# Designing a minibinder for ribosomal protein eL22

The binder covers a surface of short helices, loops and a little strand, where acidic and amide side chains mingle with aliphatic and aromatic ones. This surface belongs to large ribosomal subunit protein eL22 from Acari (mites and ticks), and the binder is a helical protein of 71 residues. Nothing here is tested in the laboratory: all structures and effects on binding come from a model.

Target sequence: MVTKASAQQNSRSKGGKKVKKVQLKFSIDCSKPVDDAIMNAVDFENFLKERIKVNGKTGNLGSAVTVERNKFKILINTTIPFSKRYLKYLTKKYLKKNNLRDWIRVVATSKEAFELRYFQINNEDAEEEEENE

Starting binder: PSLRERLRKRRWIRRIAELARFILRFNFPGLSEREVDALVEELRRRARRAGSEGEAFQAMIDILKAVNAAQ

In silico complex, binder last:
Amino acid sequence: MVTKASAQQNSRSKGGKKVKKVQLKFSIDCSKPVDDAIMNAVDFENFLKERIKVNGKTGNLGSAVTVERNKFKILINTTIPFSKRYLKYLTKKYLKKNNLRDWIRVVATSKEAFELRYFQINNEDAEEEEENE
Amino acid sequence: PSLRERLRKRRWIRRIAELARFILRFNFPGLSEREVDALVEELRRRARRAGSEGEAFQAMIDILKAVNAAQ
Repeated sequence: MVTKASAQQNSRSKGGKKVKKVQLKFSIDCSKPVDDAIMNAVDFENFLKERIKVNGKTGNLGSAVTVERNKFKILINTTIPFSKRYLKYLTKKYLKKNNLRDWIRVVATSKEAFELRYFQINNEDAEEEEENE
Repeated sequence: PSLRERLRKRRWIRRIAELARFILRFNFPGLSEREVDALVEELRRRARRAGSEGEAFQAMIDILKAVNAAQ
């Protein structure tokens, strides 16, 4: 599991040469649901701190991963390999835990960023459902 | 409205009301059960008058923001 954006620039080595330092930054913009009082940004920050695995263990980030919050945006910095896909997975787990999965989706806005957006829920009449749903 | 349309509306009203109750309990733990019940019932009234799921969801947001401002 390796984030290609950072490694592509500076790292070509494995197996015994001086290793380039890995520094990865990700963000999750939660402004819309947090401003709407639907979601608690502090709770989400704490969830990530408790659920991110380092060396196969949760709850032990040490200096390898930092999770911070700047108002409505969660900032994740790592010095170890860490994938955007893994961050998306954890974010979806949080939304499920808080019963928000049906209304909030995790949208990639850049290589290192996500935004929490509402589904299109204002097009009721334009979306005829023929299924049991 | 058709039966399918009525069932669909009842479904999203139910789902939005369930979500609102969860959020009220989680984000506003100082509210009593009676207060939560009253807020959810107000939401159901607004949702029944809504012309779309989006309007019903916005009604939930409006209620949550009002509760938040009163805290």

Every mutation is in the binder. Each mutant is made from, and compared with, the reference: the best design so far, initially the starting binder.

## Mutant 1

Problem: What does Ser52Ile, in a binder loop, do to predicted binding?

Solution: The mutant scores below the reference and is dropped. Neither side chain keeps a steady hold on the target. Binder Glu53 gains contact with target Ile121, but binder Phe57 and Ile61 lose target Ile38, so the cost may be indirect.

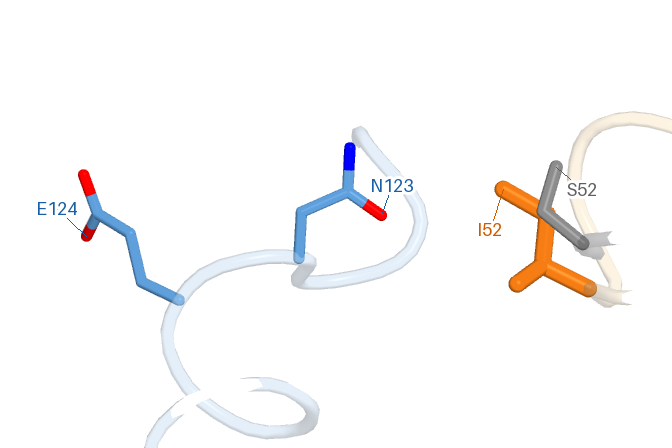
Ser52Ile near target Asn123 and Glu124, with the old side chain gray, the new one orange and target residues blue. Throughout, dashed lines are the polar contacts of just the one model drawn; the text follows the consensus of the predictions, so the two can differ.

## Mutant 2

Problem: How does Asn27Leu, in helix 1, fare?

Solution: It is a better predicted binder and becomes the reference. Asparagine hydrogen-bonds to the backbone of target Ala37, whereas leucine lies against target Ile38 and Met39. Nonpolar contact seems to suit this loop, even though binder Phe57, Ile61 and Leu64 lose some of their contacts with it.

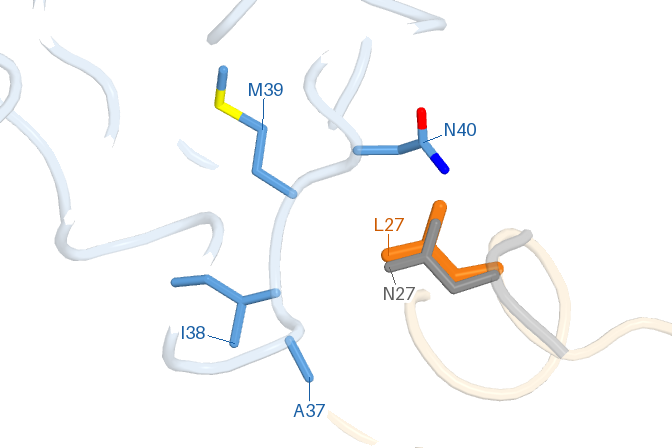
Asn27Leu beside target Ala37, Ile38, Met39 and Asn40.

## Mutant 3

Problem: What follows from Leu19Arg + Ile23Val, both in helix 1?

Solution: The mutant is far less likely to bind, by the model, and is discarded. In the reference, Leu19 nestles against target Asn99, Leu100 and Trp103, and Ile23 meets target Ile38. The mutant cannot be placed reliably. Burying a charge and shortening a nonpolar side chain could each hurt, and their effects cannot be separated.

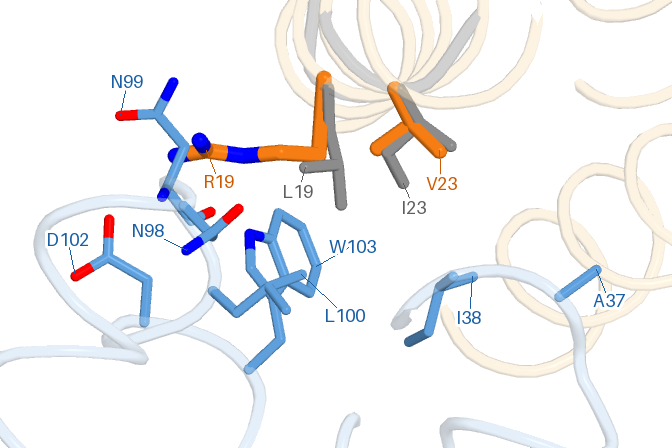
Leu19Arg + Ile23Val laid onto the reference pose, near target Ile38, Asn99, Leu100 and Trp103.

## Mutant 4

Problem: What is the effect of Glu53Met in helix 3?

Solution: It comes out ahead in the prediction and is carried forward. Both side chains touch target Ile121, a nonpolar partner that may prefer methionine. Meanwhile, binder Gly54 trades a backbone hydrogen bond with target Ile121 for one to Asn122, and binder Leu64 gains contact with target Ile38. These adjustments could also contribute.

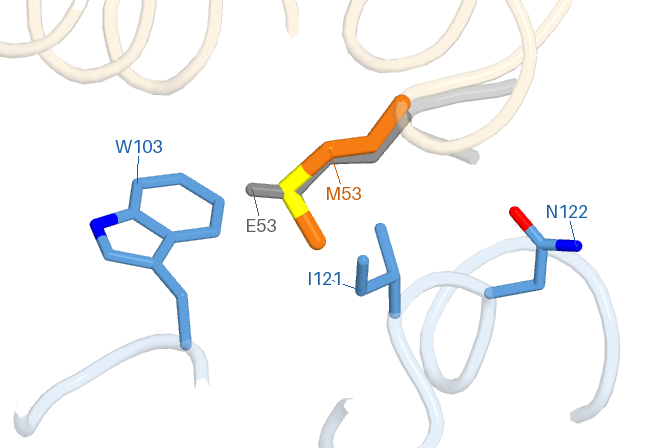
Glu53Met with target Trp103, Ile121 and Asn122.

## Mutant 5

Problem: How does Phe26Lys + Asn68Arg, in helices 1 and 3, compare?

Solution: The pair is predicted to be advantageous and gives the new reference. Where Phe26 rests against target Asp43, lysine forms a salt bridge and also hydrogen-bonds to target Asn98. Arg68 keeps asparagine's contact with target Ala37 and adds hydrogen bonds to the backbone of Val34 and Asp35. Binder Leu27 moves from target Ile38 to Asn40. Long, positive side chains plausibly suit these acidic edges, but neither mutation can take the credit alone.

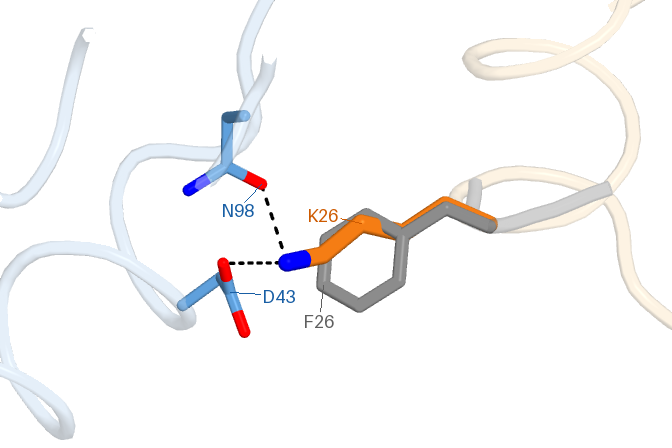
Phe26Lys with target Asp43 and Asn98.

## Mutant 6

Problem: What happens when Lys26Glu reverses a charge in helix 1?

Solution: The mutant scores about level with the reference, which stays. Glutamate loses the salt bridge to target Asp43 and the hydrogen bond to Asn98, and finds no lasting replacement. These bonds apparently add little, perhaps because water competes for the same groups.

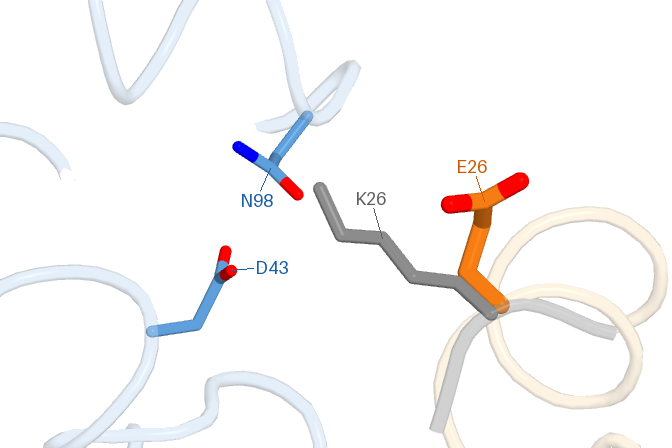
Lys26Glu with target Asp43 and Asn98.

## Mutant 7

Problem: What does the model make of Phe57Asn in helix 3?

Solution: It is a much poorer predicted binder and is rejected. Phenylalanine fits against target Trp103, Tyr118 and Ile121, while asparagine only grazes Trp103. A small polar group probably leaves this hydrophobic patch poorly covered.

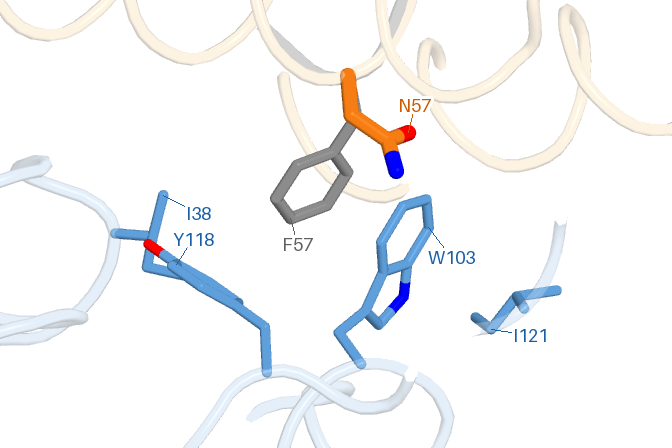
Phe57Asn facing target Ile38, Trp103, Tyr118 and Ile121.

## Mutant 8

Problem: How does the shorter side chain of Ile61Val perform in helix 3?

Solution: It is predicted to be tolerated, without displacing the reference. Valine touches target Asp36 just as isoleucine does, so the extra carbon seems unnecessary.

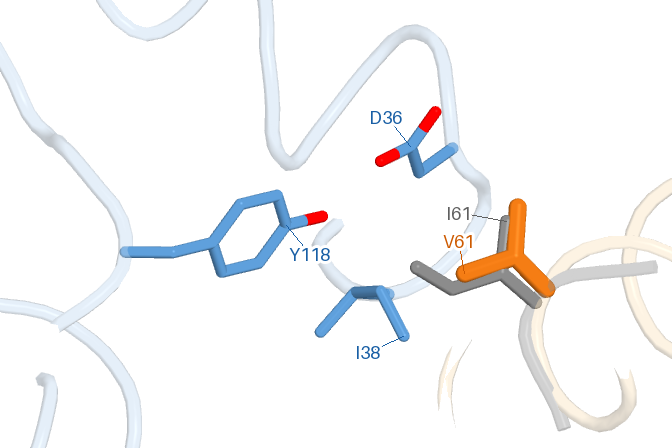
Ile61Val near target Asp36, Ile38 and Tyr118.

## Mutant 9

Problem: What comes of placing a large ring in helix 1 with Lys26Trp?

Solution: Predicted binding is essentially unchanged, and Lys26 stays. Tryptophan gives up the polar bonds to target Asp43 and Asn98 and lies against Tyr94, Asn98 and Leu100. Binder Leu27 shifts from target Asn40 back to Ile38. With lysine, glutamate and tryptophan all comparable, position 26 looks permissive.

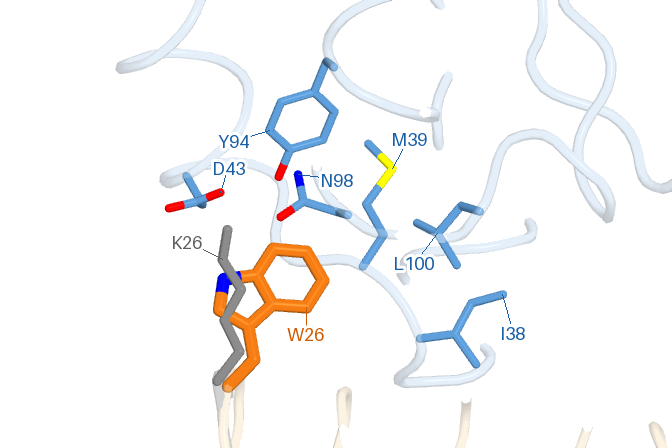
Lys26Trp among target Asp43, Tyr94, Asn98 and Leu100.

## Mutant 10

Problem: What happens when Met53Glu restores the original residue in helix 3?

Solution: The mutant comes out roughly even in the prediction, and Met53 is retained. In this reference, methionine leans on target Trp103; glutamate only brushes Trp103, Ile121 and Asn122. Binder Ile16 also loses target Trp103, and binder Phe22 loses target Asn99. The contacts do not explain why methionine helps in mutant 4 yet is dispensable here, so its benefit may depend on the surrounding sequence.

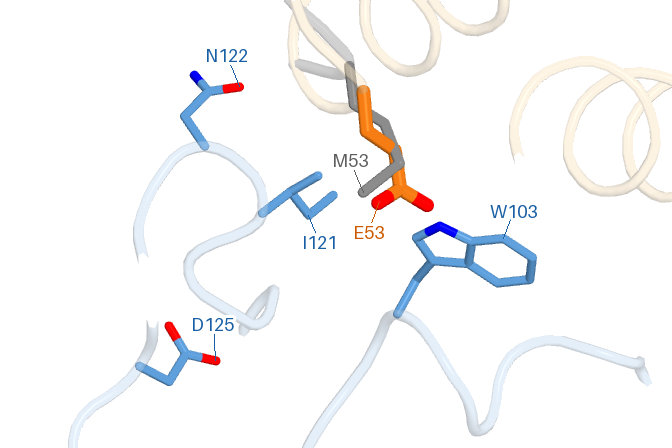
Met53Glu with target Trp103, Ile121, Asn122 and Asp125.

## Mutant 11

Problem: How does Phe57Val, in helix 3, compare with the reference?

Solution: It scores about the same and is not adopted. The binder shifts on the target, and valine keeps contact with target Trp103 while losing Tyr118 and Ile121. Since valine is also small, asparagine's penalty probably owes more to polarity than to size.

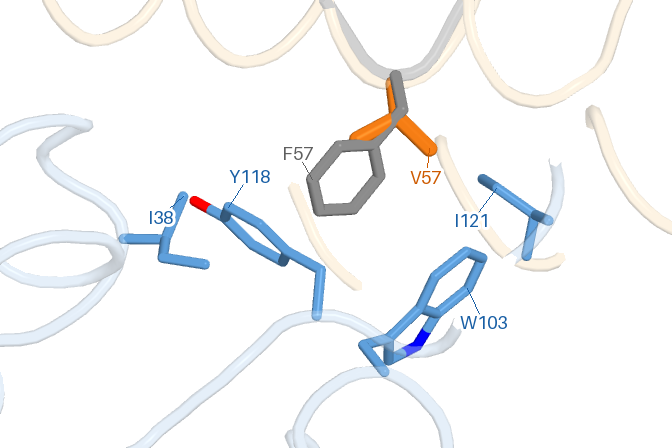
Phe57Val facing target Ile38, Trp103, Tyr118 and Ile121.

## Mutant 12

Problem: What does removing a charge from helix 3 with Lys65Gln do?

Solution: The mutant is about as likely to bind, by the model, so the reference stands. Glutamine loses the salt bridge with target Asp36 but still touches that residue, and it hydrogen-bonds to the backbone of target Asp35. One polar interaction may stand in for the other.

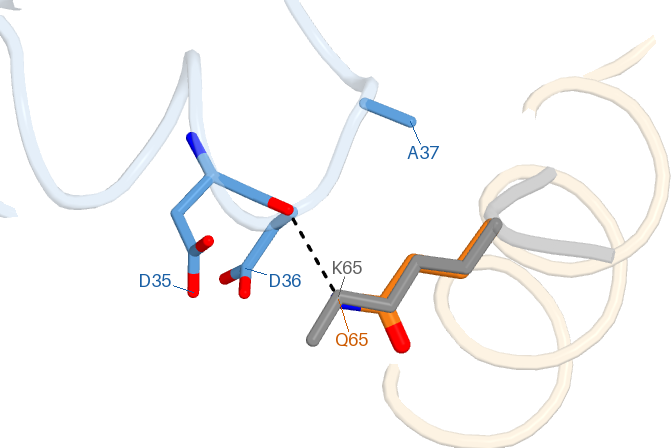
Lys65Gln beside target Asp35, Asp36 and Ala37.

## Mutant 13

Problem: How does Arg15Gln, in helix 1, affect the prediction?

Solution: It makes little difference, and Arg15 remains. Arginine forms a salt bridge with target Asp102 and lies along Trp103, whereas glutamine merely skims Trp103. Here too, a salt bridge appears dispensable.

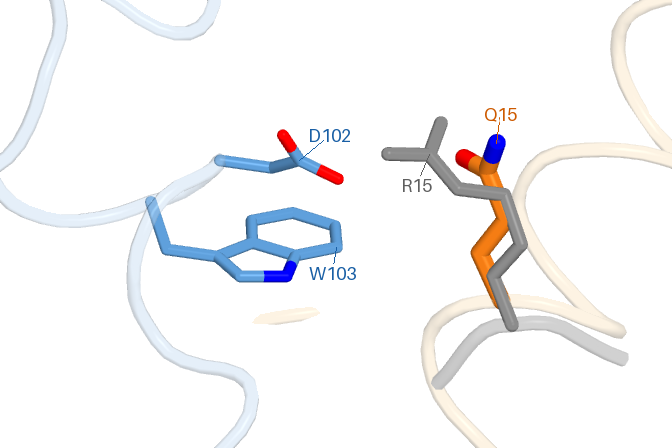
Arg15Gln with target Asp102 and Trp103.

## Mutant 14

Problem: What results from Phe22Leu + Phe57His, in helices 1 and 3?

Solution: The pair is predicted to be severely damaging and is set aside. Leu22 keeps target Asn99 but loses Asn98. His57 keeps target Trp103 and Tyr118 but loses Ile121, and binder Arg15 no longer lies along Trp103. A penalty for polar histidine would fit the asparagine result, but Phe22Leu may be partly or wholly responsible.

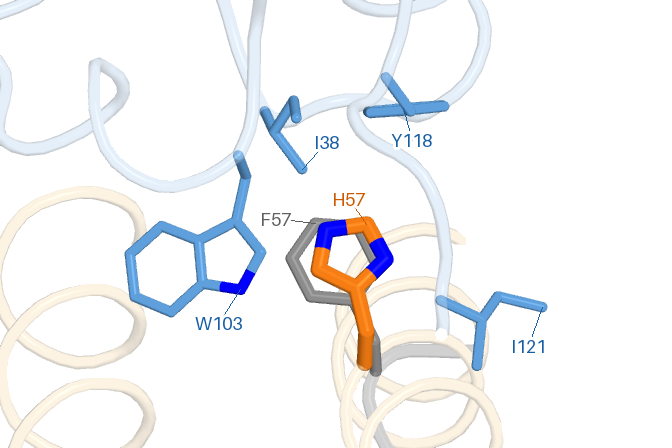
Phe57His facing target Ile38, Trp103, Tyr118 and Ile121.

## Mutant 15

Problem: How does a flexible side chain fare in helix 3, with Phe57Met?

Solution: It is a comparable predicted binder, and Phe57 is kept. Methionine reaches target Trp103 and Tyr118 but not Ile121. Histidine has the same partners in mutant 14, so losing Ile121 is unlikely to explain that result alone. Position 57 seems to need nonpolar character more than a ring.

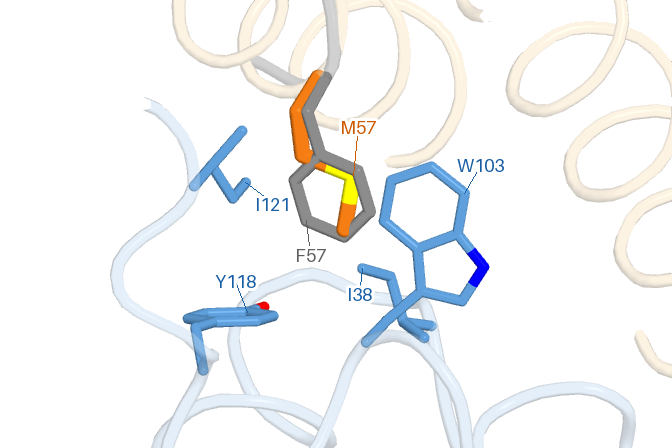
Phe57Met facing target Ile38, Trp103, Tyr118 and Ile121.

## Mutant 16

Problem: What is the consequence of Ile16Arg in helix 1?

Solution: The mutant falls far behind in the prediction and is dropped. Isoleucine sits against target Trp103; with arginine, the model finds no dependable arrangement of the complex. Mutant 10 loses that contact harmlessly, so the trouble is probably arginine's bulk or charge, either at the interface or within the binder's fold.

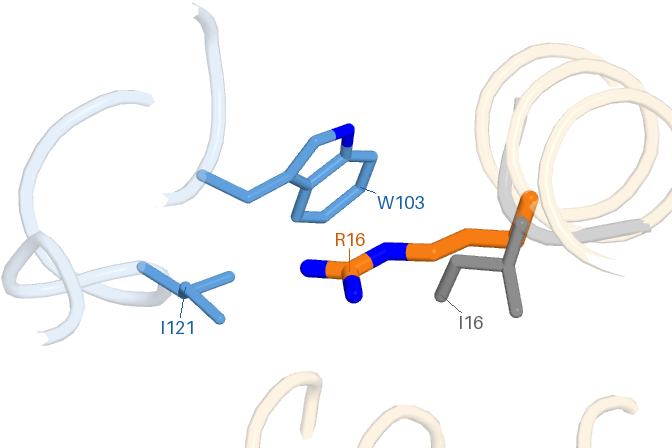
Ile16Arg laid onto the reference pose, near target Trp103 and Ile121.

## Mutant 17

Problem: Where does Arg68Gln, in helix 3, leave the design?

Solution: It scores on a par with the reference, which is retained. Glutamine loses the hydrogen bonds to the backbone of target Val34 and Asp35 and makes only faint contact with Ala37. Binder Leu27 also loses target Asn40. Both residues introduced in mutant 5 can thus be replaced singly, leaving the source of that gain unresolved.

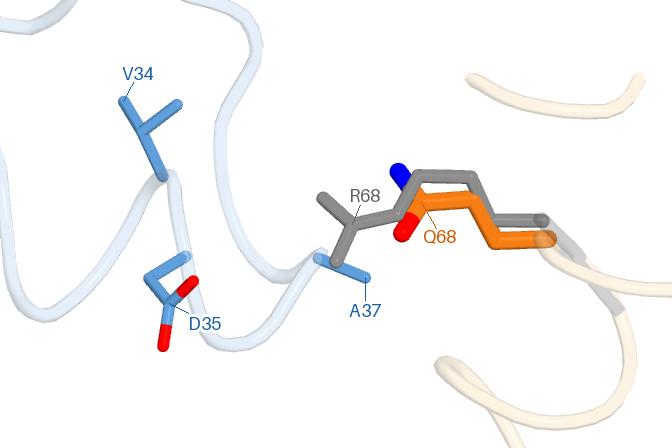
Arg68Gln near target Val34, Asp35 and Ala37.

## Mutant 18

Problem: What does Arg8Lys, which preserves a charge in helix 1, change?

Solution: It is predicted to be neutral and is not carried forward. Arginine touches target Asp125, while lysine has no consistent partner. This outlying contact appears to matter little.

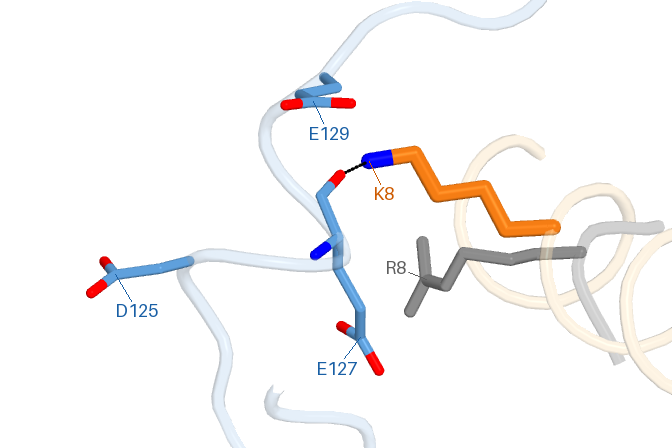
Arg8Lys near target Asp125, Glu127 and Glu129.

## Mutant 19

Problem: How does Ile23Phe + Ile61Arg, in helices 1 and 3, turn out?

Solution: The mutant scores far below the reference and is rejected. Ile23 touches target Ile38 and Ile61 touches target Asp36 in the reference, but the mutant has no reliable placement. Arginine might seem a natural partner for aspartate, yet either enlarged side chain could crowd the interface, and the pair does not show which is at fault.

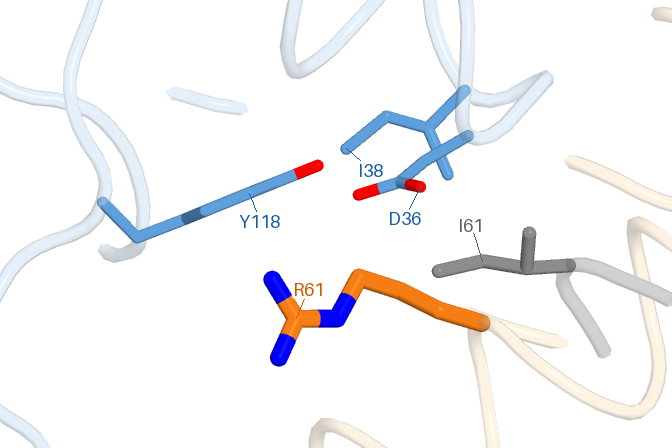
Ile61Arg near target Asp36, Ile38 and Tyr118.

## What this target wants

The best design overall is mutant 5, carrying Phe26Lys + Asn27Leu + Glu53Met + Asn68Arg. It is a far better predicted binder than the starting design, and the model is confident of its interface.

Final binder: PSLRERLRKRRWIRRIAELARFILRKLFPGLSEREVDALVEELRRRARRAGSMGEAFQAMIDILKAVRAAQ

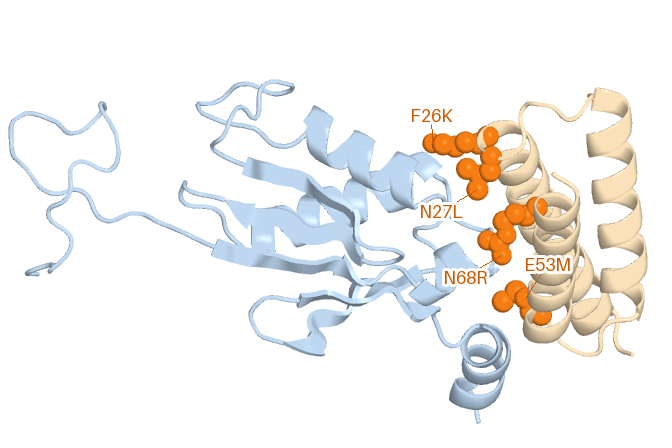
The final complex, with the target pale blue, the binder pale orange and side chains that differ from the start shown as orange spheres.

The predictions favor a nonpolar center. Binder Ile16, Leu19 and Phe57 gather around target Trp103, while binder Ile23 and Leu64 cover target Ile38. Position 57 accepts phenylalanine, methionine or valine, and position 61 accepts isoleucine or valine. Leucine is favored over asparagine at 27, beside target Met39. Methionine at 53 helps in one setting and is optional in another.

The edges are more forgiving. Lys26 and Arg68 are favored as a pair, but binder positions 8, 15, 26, 65 and 68 each give up a charged residue's contact at little predicted cost.

The predictions argue most clearly against arginine at 16 and asparagine at 57, and less strongly against isoleucine at loop position 52. Leu19Arg + Ile23Val, Phe22Leu + Phe57His and Ile23Phe + Ile61Arg are strongly disfavored as pairs. Together, these results suggest keeping charged, polar or oversized replacements out of the nonpolar center.